Student: How does a small protein grip a surface where greasy side chains, which favor burial, sit among serines and charged groups that need water or polar partners? That is the problem on this anti-sigma factor antagonist from Leptospiraceae.

The target sequence is: MEIKTKKIGKHTLVHLNGRLDITHSDEVEAKLADDVQNGDGDIIINLELISYISSSGIRIFVGMVRELDKQGRKLKLCCITPPVKKVFDVVELLDLFEVFETEQEAVNSLSK

The starting minibinder is: NYERELEEEFDSYLADLLEYYDEMTDDERSALIRLFFELVLNLDELSEEEIDRKSREFDRIMNRVKARQ

Predicted starting complex, target first:
Amino acid sequence: MEIKTKKIGKHTLVHLNGRLDITHSDEVEAKLADDVQNGDGDIIINLELISYISSSGIRIFVGMVRELDKQGRKLKLCCITPPVKKVFDVVELLDLFEVFETEQEAVNSLSK
Amino acid sequence: NYERELEEEFDSYLADLLEYYDEMTDDERSALIRLFFELVLNLDELSEEEIDRKSREFDRIMNRVKARQ
């Protein structure tokens, strides 16, 4: 799993490349743990290179959005691929996340 | 280990939700999705008995959906 992070002011942009199976979901959680617990900006996750998400991937994303919400921070998702969107549609998760078609739209949402 | 085996089982539940979604009633969808999230999000907090009970209820509902096919 490739995980690239970049700061945009206090906010974090994350690019994932691989499969969000059980093992790689743990890698994402570990990589982002400090920012989730101790950061002060929103987190954008670009999913354009992710074509699979497991139950563990769902758990990690729901955990992140809930923790960030407690802190007044947002988890923003962009570029969701069709297979992953189908999963989110079926389990009715899209209402939990701020979802954007493009990365630029997600970044523009940070301007406030 | 036991937690990894449960996560593989929950992945099979997710696969079933994806495959049979259109064949479910609204009540079946609501119940199955709720059970899935209770299992997946609360695994560390649920007792083994609670996990078994929720898993059997998921299986019971999903088996009815599958039997109509």

Tutor: The target offers nonpolar I58, V87, V90, V91 and L93, serines S54 to S56, and charged R59, K86 and E92. The binder meets them with its first two helices. All structures and binding outcomes here are computed predictions, not measurements. Each variant is compared with the reference, the best design so far, which begins as the starting sequence.

Student: What does L14Y+L18M+F36A do to the binder?

Tutor: It is predicted to weaken binding greatly. In helix 1, L14 lies against target S54, I58 and V87, and L18 against K86, V87 and V90. F36, in helix 2, covers target S55, I58 and V91. The variant has no reliable placement, so its contacts are unknown. Tyrosine may crowd the site while alanine leaves a hollow.

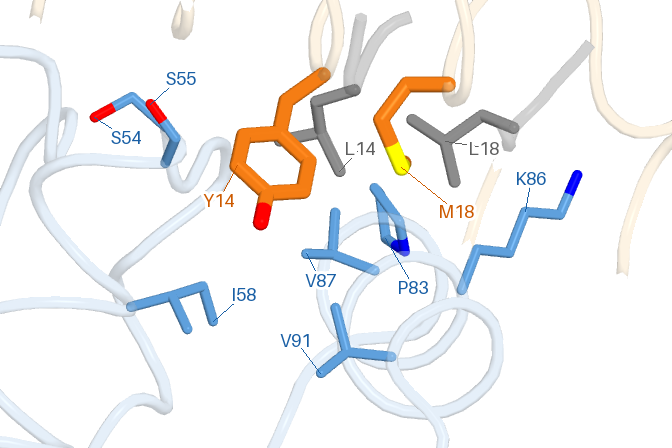
L14Y and L18M near target I58, K86 and V87, with old side chains gray, new ones orange and target residues blue. Here and below, any dashes link polar atoms that lie close in one sampled model; some don't hold up in repeat predictions, and the text doesn't count them.

Student: And F36L+V40T+L41S, all in helix 2?

Tutor: Predicted binding weakens sharply, again without a dependable pose. In the reference, binder V40 rests against target S55 and R59, and L41 against R59 and V62. Putting hydroxyls there while shrinking F36 plausibly removes too much nonpolar surface.

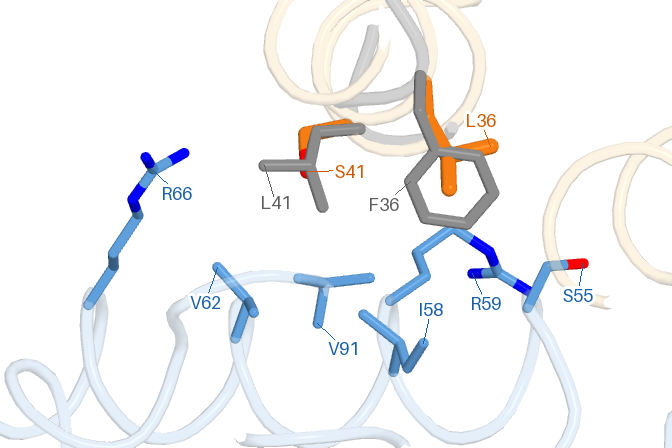
F36L and L41S, overlaid on the reference's pose, near target I58, R59, V62 and V91.

Student: What about F10H+L17Q in helix 1?

Tutor: This pair is expected to weaken binding greatly. Binder position 10 only grazes target S55 either way, and Q17 brushes V90 where L17 brushed V90 and V91. Binder R4 also loses target I22, and E7 loses its salt bridge to R59. These contacts don't explain so large a drop, though the original residues may help hold the helices together.

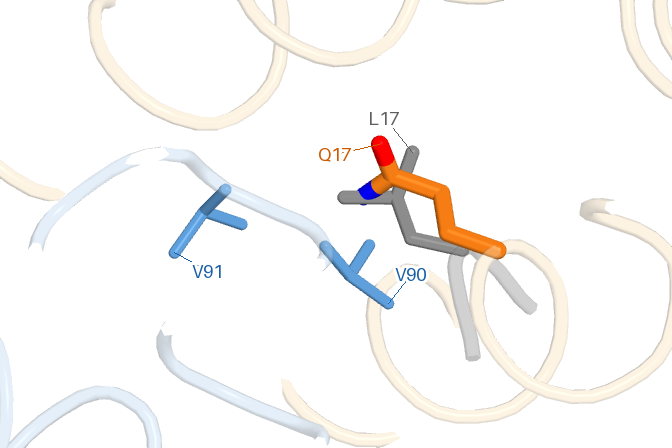
L17Q beside target V90 and V91.

Student: How does F37M+V40F fare?

Tutor: The prediction is much weaker binding. In helix 2, M37 keeps the contacts F37 had with target V91 and L93, while F40 adds I58 to S55 and R59. But binder L14 loses I58, I33 loses V91, and R4 loses I22. The larger ring may gain its contact by displacing others.

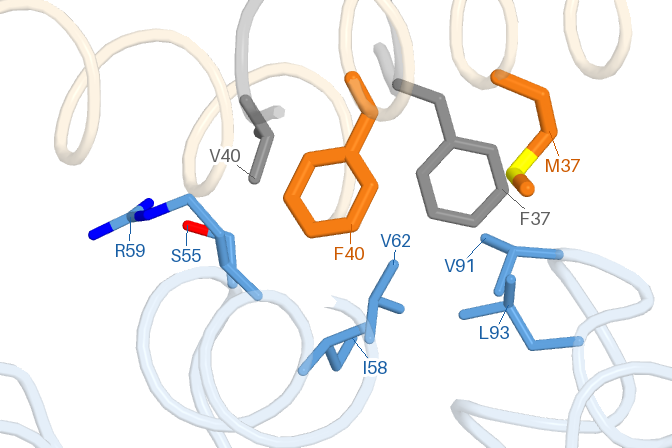
V40F and F37M among target S55, I58, R59, V91 and L93.

Student: What happens with F36L+V40E?

Tutor: Modelled binding weakens severely, and no trustworthy pose emerges. Glutamate at binder position 40 might seem suited to target R59, but valine meets that residue through nonpolar contact, and burying a carboxylate is costly. F36 also loses its ring, so either change could be responsible.

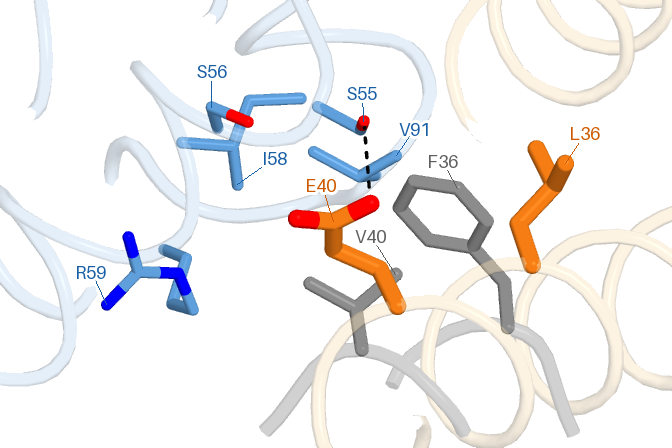
V40E and F36L near target S55, I58, R59 and V91.

Student: And D11E+I33F, one in each contacting helix?

Tutor: Together they are predicted to weaken binding greatly. Binder D11 hydrogen-bonds to the side chain and backbone of target S55; E11 does too, and also reaches Y52 and S54. F33 adds target L93 to the V91 and E92 contacts of I33, and binder N42 bonds to R66. Yet binder E7 loses its hydrogen bond to S56, F36 loses I58, and F37 loses V91. Bulkier residues may be prying the nonpolar surfaces apart.

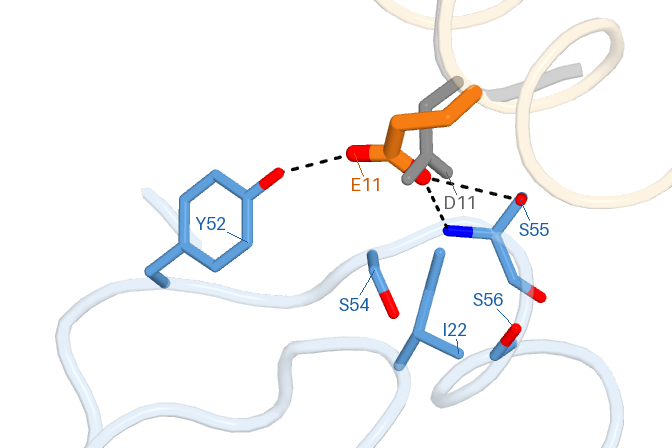
D11E beside target Y52, S54, S55 and S56.

Student: What does R4K+D11N+Y21M do in helix 1?

Tutor: Predicted binding is essentially unchanged, so the reference stays. K4 gives up the contact R4 had with target I22, while M21 touches V90 as Y21 did. N11 still hydrogen-bonds to S55 and adds Y52 and S54, suggesting that position 11 can do without a charge. Elsewhere, binder R29 pairs with target E92, but I33 loses V91 and E7 nears the like-charged D26.

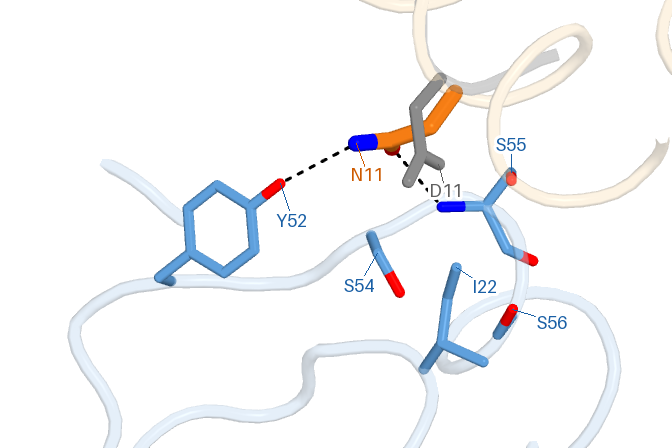
D11N beside target Y52, S54 and S55.

Student: How about R4Y+F36I+L41F?

Tutor: A large weakening of binding is predicted, and the binder's position becomes uncertain. The changes replace its contacts with target I22, with S55, I58 and V91, and with R59 and V62, respectively. Isoleucine and phenylalanine are both nonpolar, so in helix 2 shape may matter as much as greasiness.

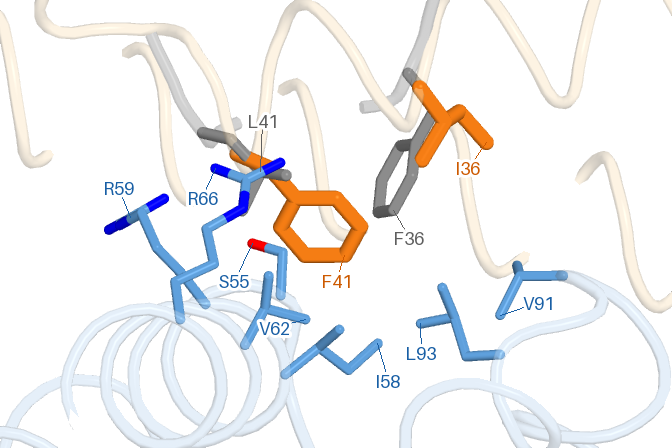
L41F and F36I near target I58, R59, V62 and V91.

Student: And L18V+Y21E in helix 1?

Tutor: That is predicted to strengthen binding, and it becomes the reference. The shorter V18 keeps target K86 and V90 but releases V87. E21 still touches V90 and forms a salt bridge with K86, despite the like-charged D89 nearby. Binder R29 also pairs with target E92. Charge pairing at the edge of the nonpolar patch may help, although neither change is tested alone.

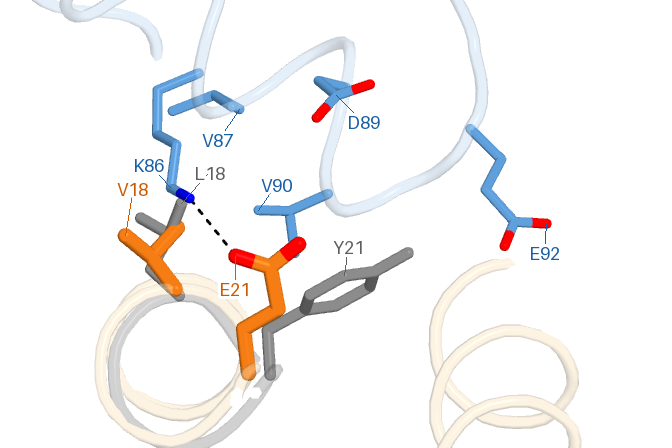
L18V and Y21E near target K86, V87, D89 and V90.

Student: What comes of E21W+F37M?

Tutor: Binding is predicted to stay about level, and the reference stands. W21 touches target V90, giving up both the K86 bridge and the repulsion from D89. M37 retains V91 and L93. Binder V18 loses V90, and the R29 bridge goes. So those salt bridges seem dispensable, and methionine's acceptability here points to V40F as the likelier problem in F37M+V40F.

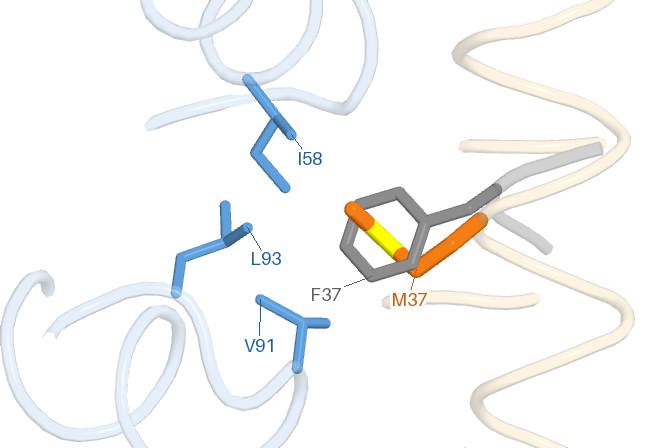
F37M near target I58, V91 and L93.

Student: What about R4Y+E8N+F10E+I33V?

Tutor: The set is expected to weaken binding. In helix 1, Y4 loses the light touch R4 had on target I22 and T23, and N8 skims I22 as E8 did. E10 turns a faint S55 contact into a hydrogen bond and bridges to R59. In helix 2, V33 keeps target V91 but loses E92, while V40 trades its nonpolar contact with R59 for a backbone hydrogen bond. The polar gains apparently don't repay the lost packing.

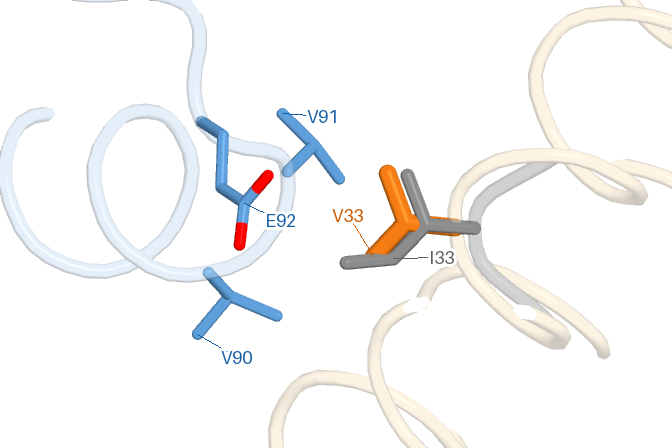
I33V beside target V90, V91 and E92.

Student: And V18L+E21G+F36E?

Tutor: Computed binding weakens drastically. L18 meets target V87 and V90 instead of K86 and V90, and G21 makes no lasting contact. E36 hydrogen-bonds to S55 but abandons I58 and V91, and binder L14 loses I58 too. Leucine 18 is simply the starting residue, so I suspect the charge on a nonpolar patch, or glycine loosening helix 1.

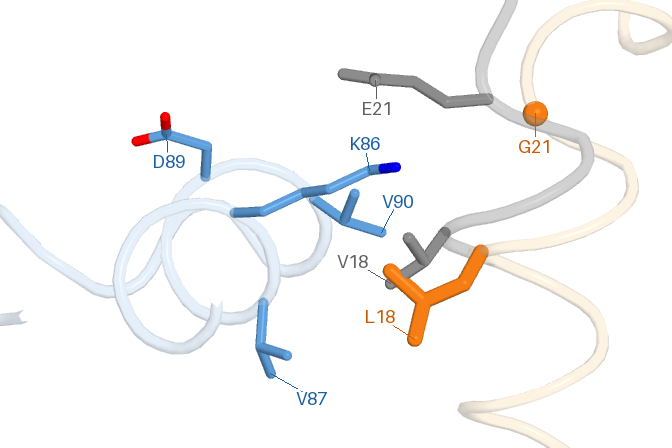
V18L and E21G near target K86, V87, D89 and V90.

Student: How does E7Q+E23A+F37L turn out?

Tutor: Predicted binding strengthens, making this the reference. In the previous reference, binder E7 only rests against target I22; Q7 keeps that and hydrogen-bonds to S55 and S56. An amide can both donate and accept hydrogen bonds, which may suit those serines. Position 23 stays clear of the target, L37 keeps L93 but releases V91, and the R29 bridge disappears. Q7 is a plausible contributor, but it isn't isolated.

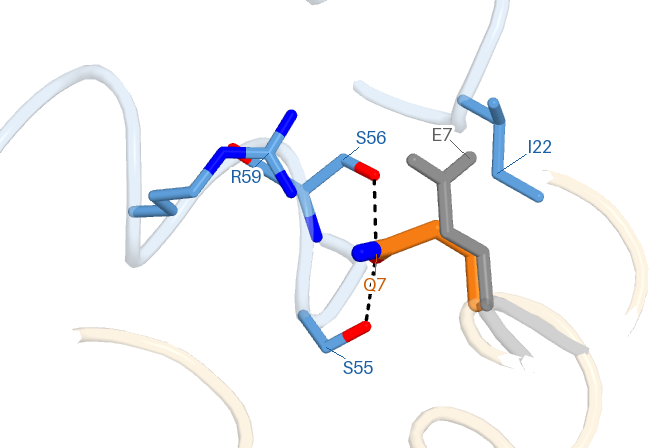
E7Q near target I22, S55, S56 and R59.

Student: What does F10K+D11E+I33L+L37H do?

Tutor: It is predicted to weaken binding greatly. K10 skims target S55 as F10 did, E11 extends the D11 contacts to I22 and S56, and L33 keeps V91 and E92. H37 retains L93 and bonds to the V91 backbone. Binder L14 gains S55, and L41 gains R66 and L93, but F36 loses S55 and I58, and V40 loses R59. As in D11E+I33F, glutamate 11 accompanies a dislodged F36, so its extra length may be the trouble.

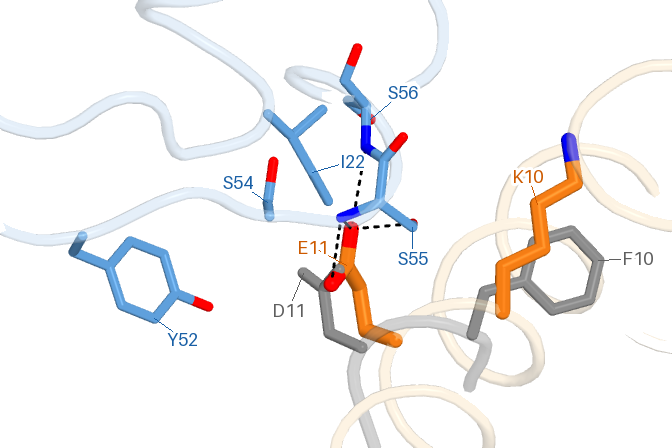
D11E and F10K near target I22, S54, S55 and S56.

Student: And Q7T+L14N in helix 1?

Tutor: Much weaker binding is expected. T7 keeps target I22 and S56 but loses the S55 bond. N14 leaves the place L14 filled among S54, I58 and V87, only brushing V87, V90 and V91, and binder F36 loses S55. Binder E3, L17 and V18 pick up target R59, V90 and K86, respectively. These probably cannot offset a polar amide in a greasy recess.

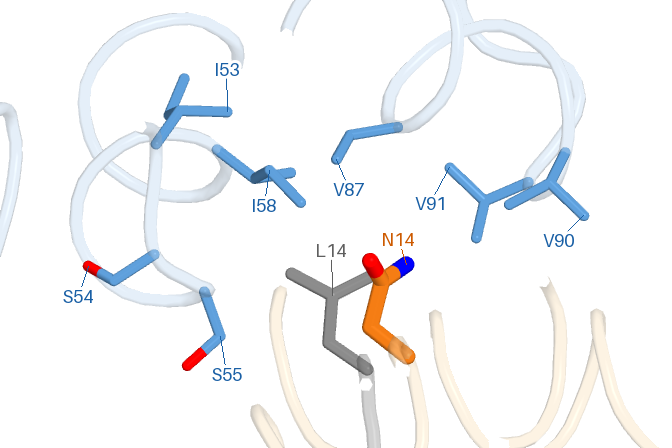
L14N among target S54, I58, V87, V90 and V91.

Student: What about E3R+D27G+L43I+N63G?

Tutor: This combination is predicted to strengthen binding and becomes the reference. None of the original residues holds a contact with the target. R3, in helix 1, now approaches the like-charged target R59, which I43 in helix 2 just brushes. G27 in helix 2 and G63 in helix 3 remain out of contact. Binder R4 settles against target I22, but the contacts offer little explanation for the gain.

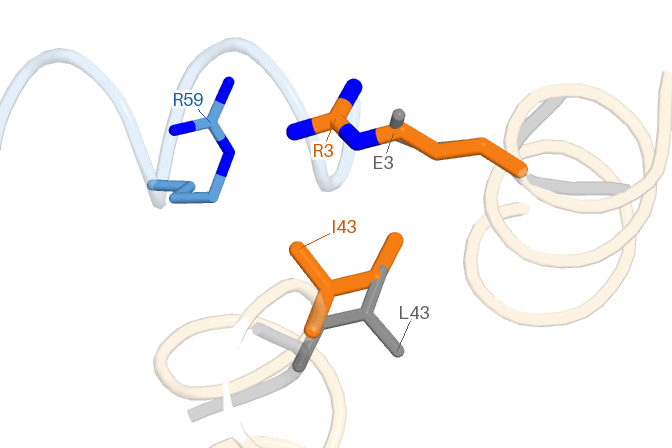
E3R and L43I near target R59.

Student: Which design is best overall?

Tutor: That last one, carrying L18V+Y21E, E7Q+E23A+F37L and E3R+D27G+L43I+N63G. It is predicted to bind far more strongly than the start, with a confidently modelled interface.

Its sequence is: NYRRELQEEFDSYLADLVEYEDAMTDGERSALIRLFLELVLNIDELSEEEIDRKSREFDRIMGRVKARQ

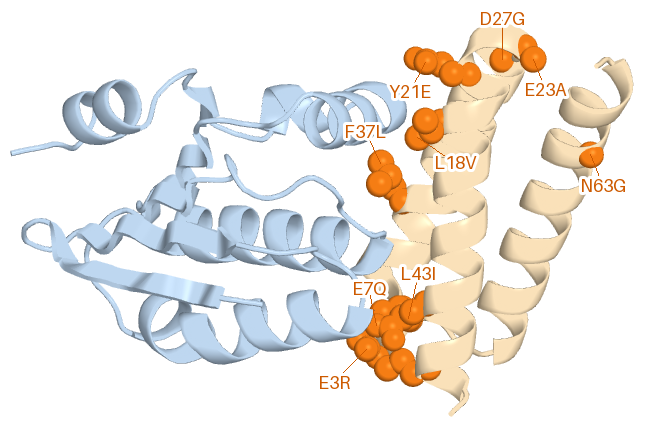
The final complex, with the target pale blue, the binder pale orange and side chains that differ from the start as orange spheres.

Student: So what does this target want from a binder?

Tutor: The predictions favor a closely fitted nonpolar center: binder L14 against target I58 and V87, F36 across S55, I58 and V91, and V40 and L41 along R59 and V62. Every variant altering these fares far worse, though always with other changes present. Binder I33 covers target V91, and leucine, methionine or phenylalanine at position 37 can meet L93.

Near the target's serines, they favor short aspartate or asparagine at binder position 11 and glutamine at 7. Beside target V90, valine suits position 18, while 21 accepts glutamate or a large nonpolar residue.

They argue against polar groups or altered shapes in the center, a longer side chain at 11, and polar replacements for the lightly touching F10 and L17. Above all, avoid gaining a hydrogen bond or salt bridge at the expense of the packing around target I58 and V91.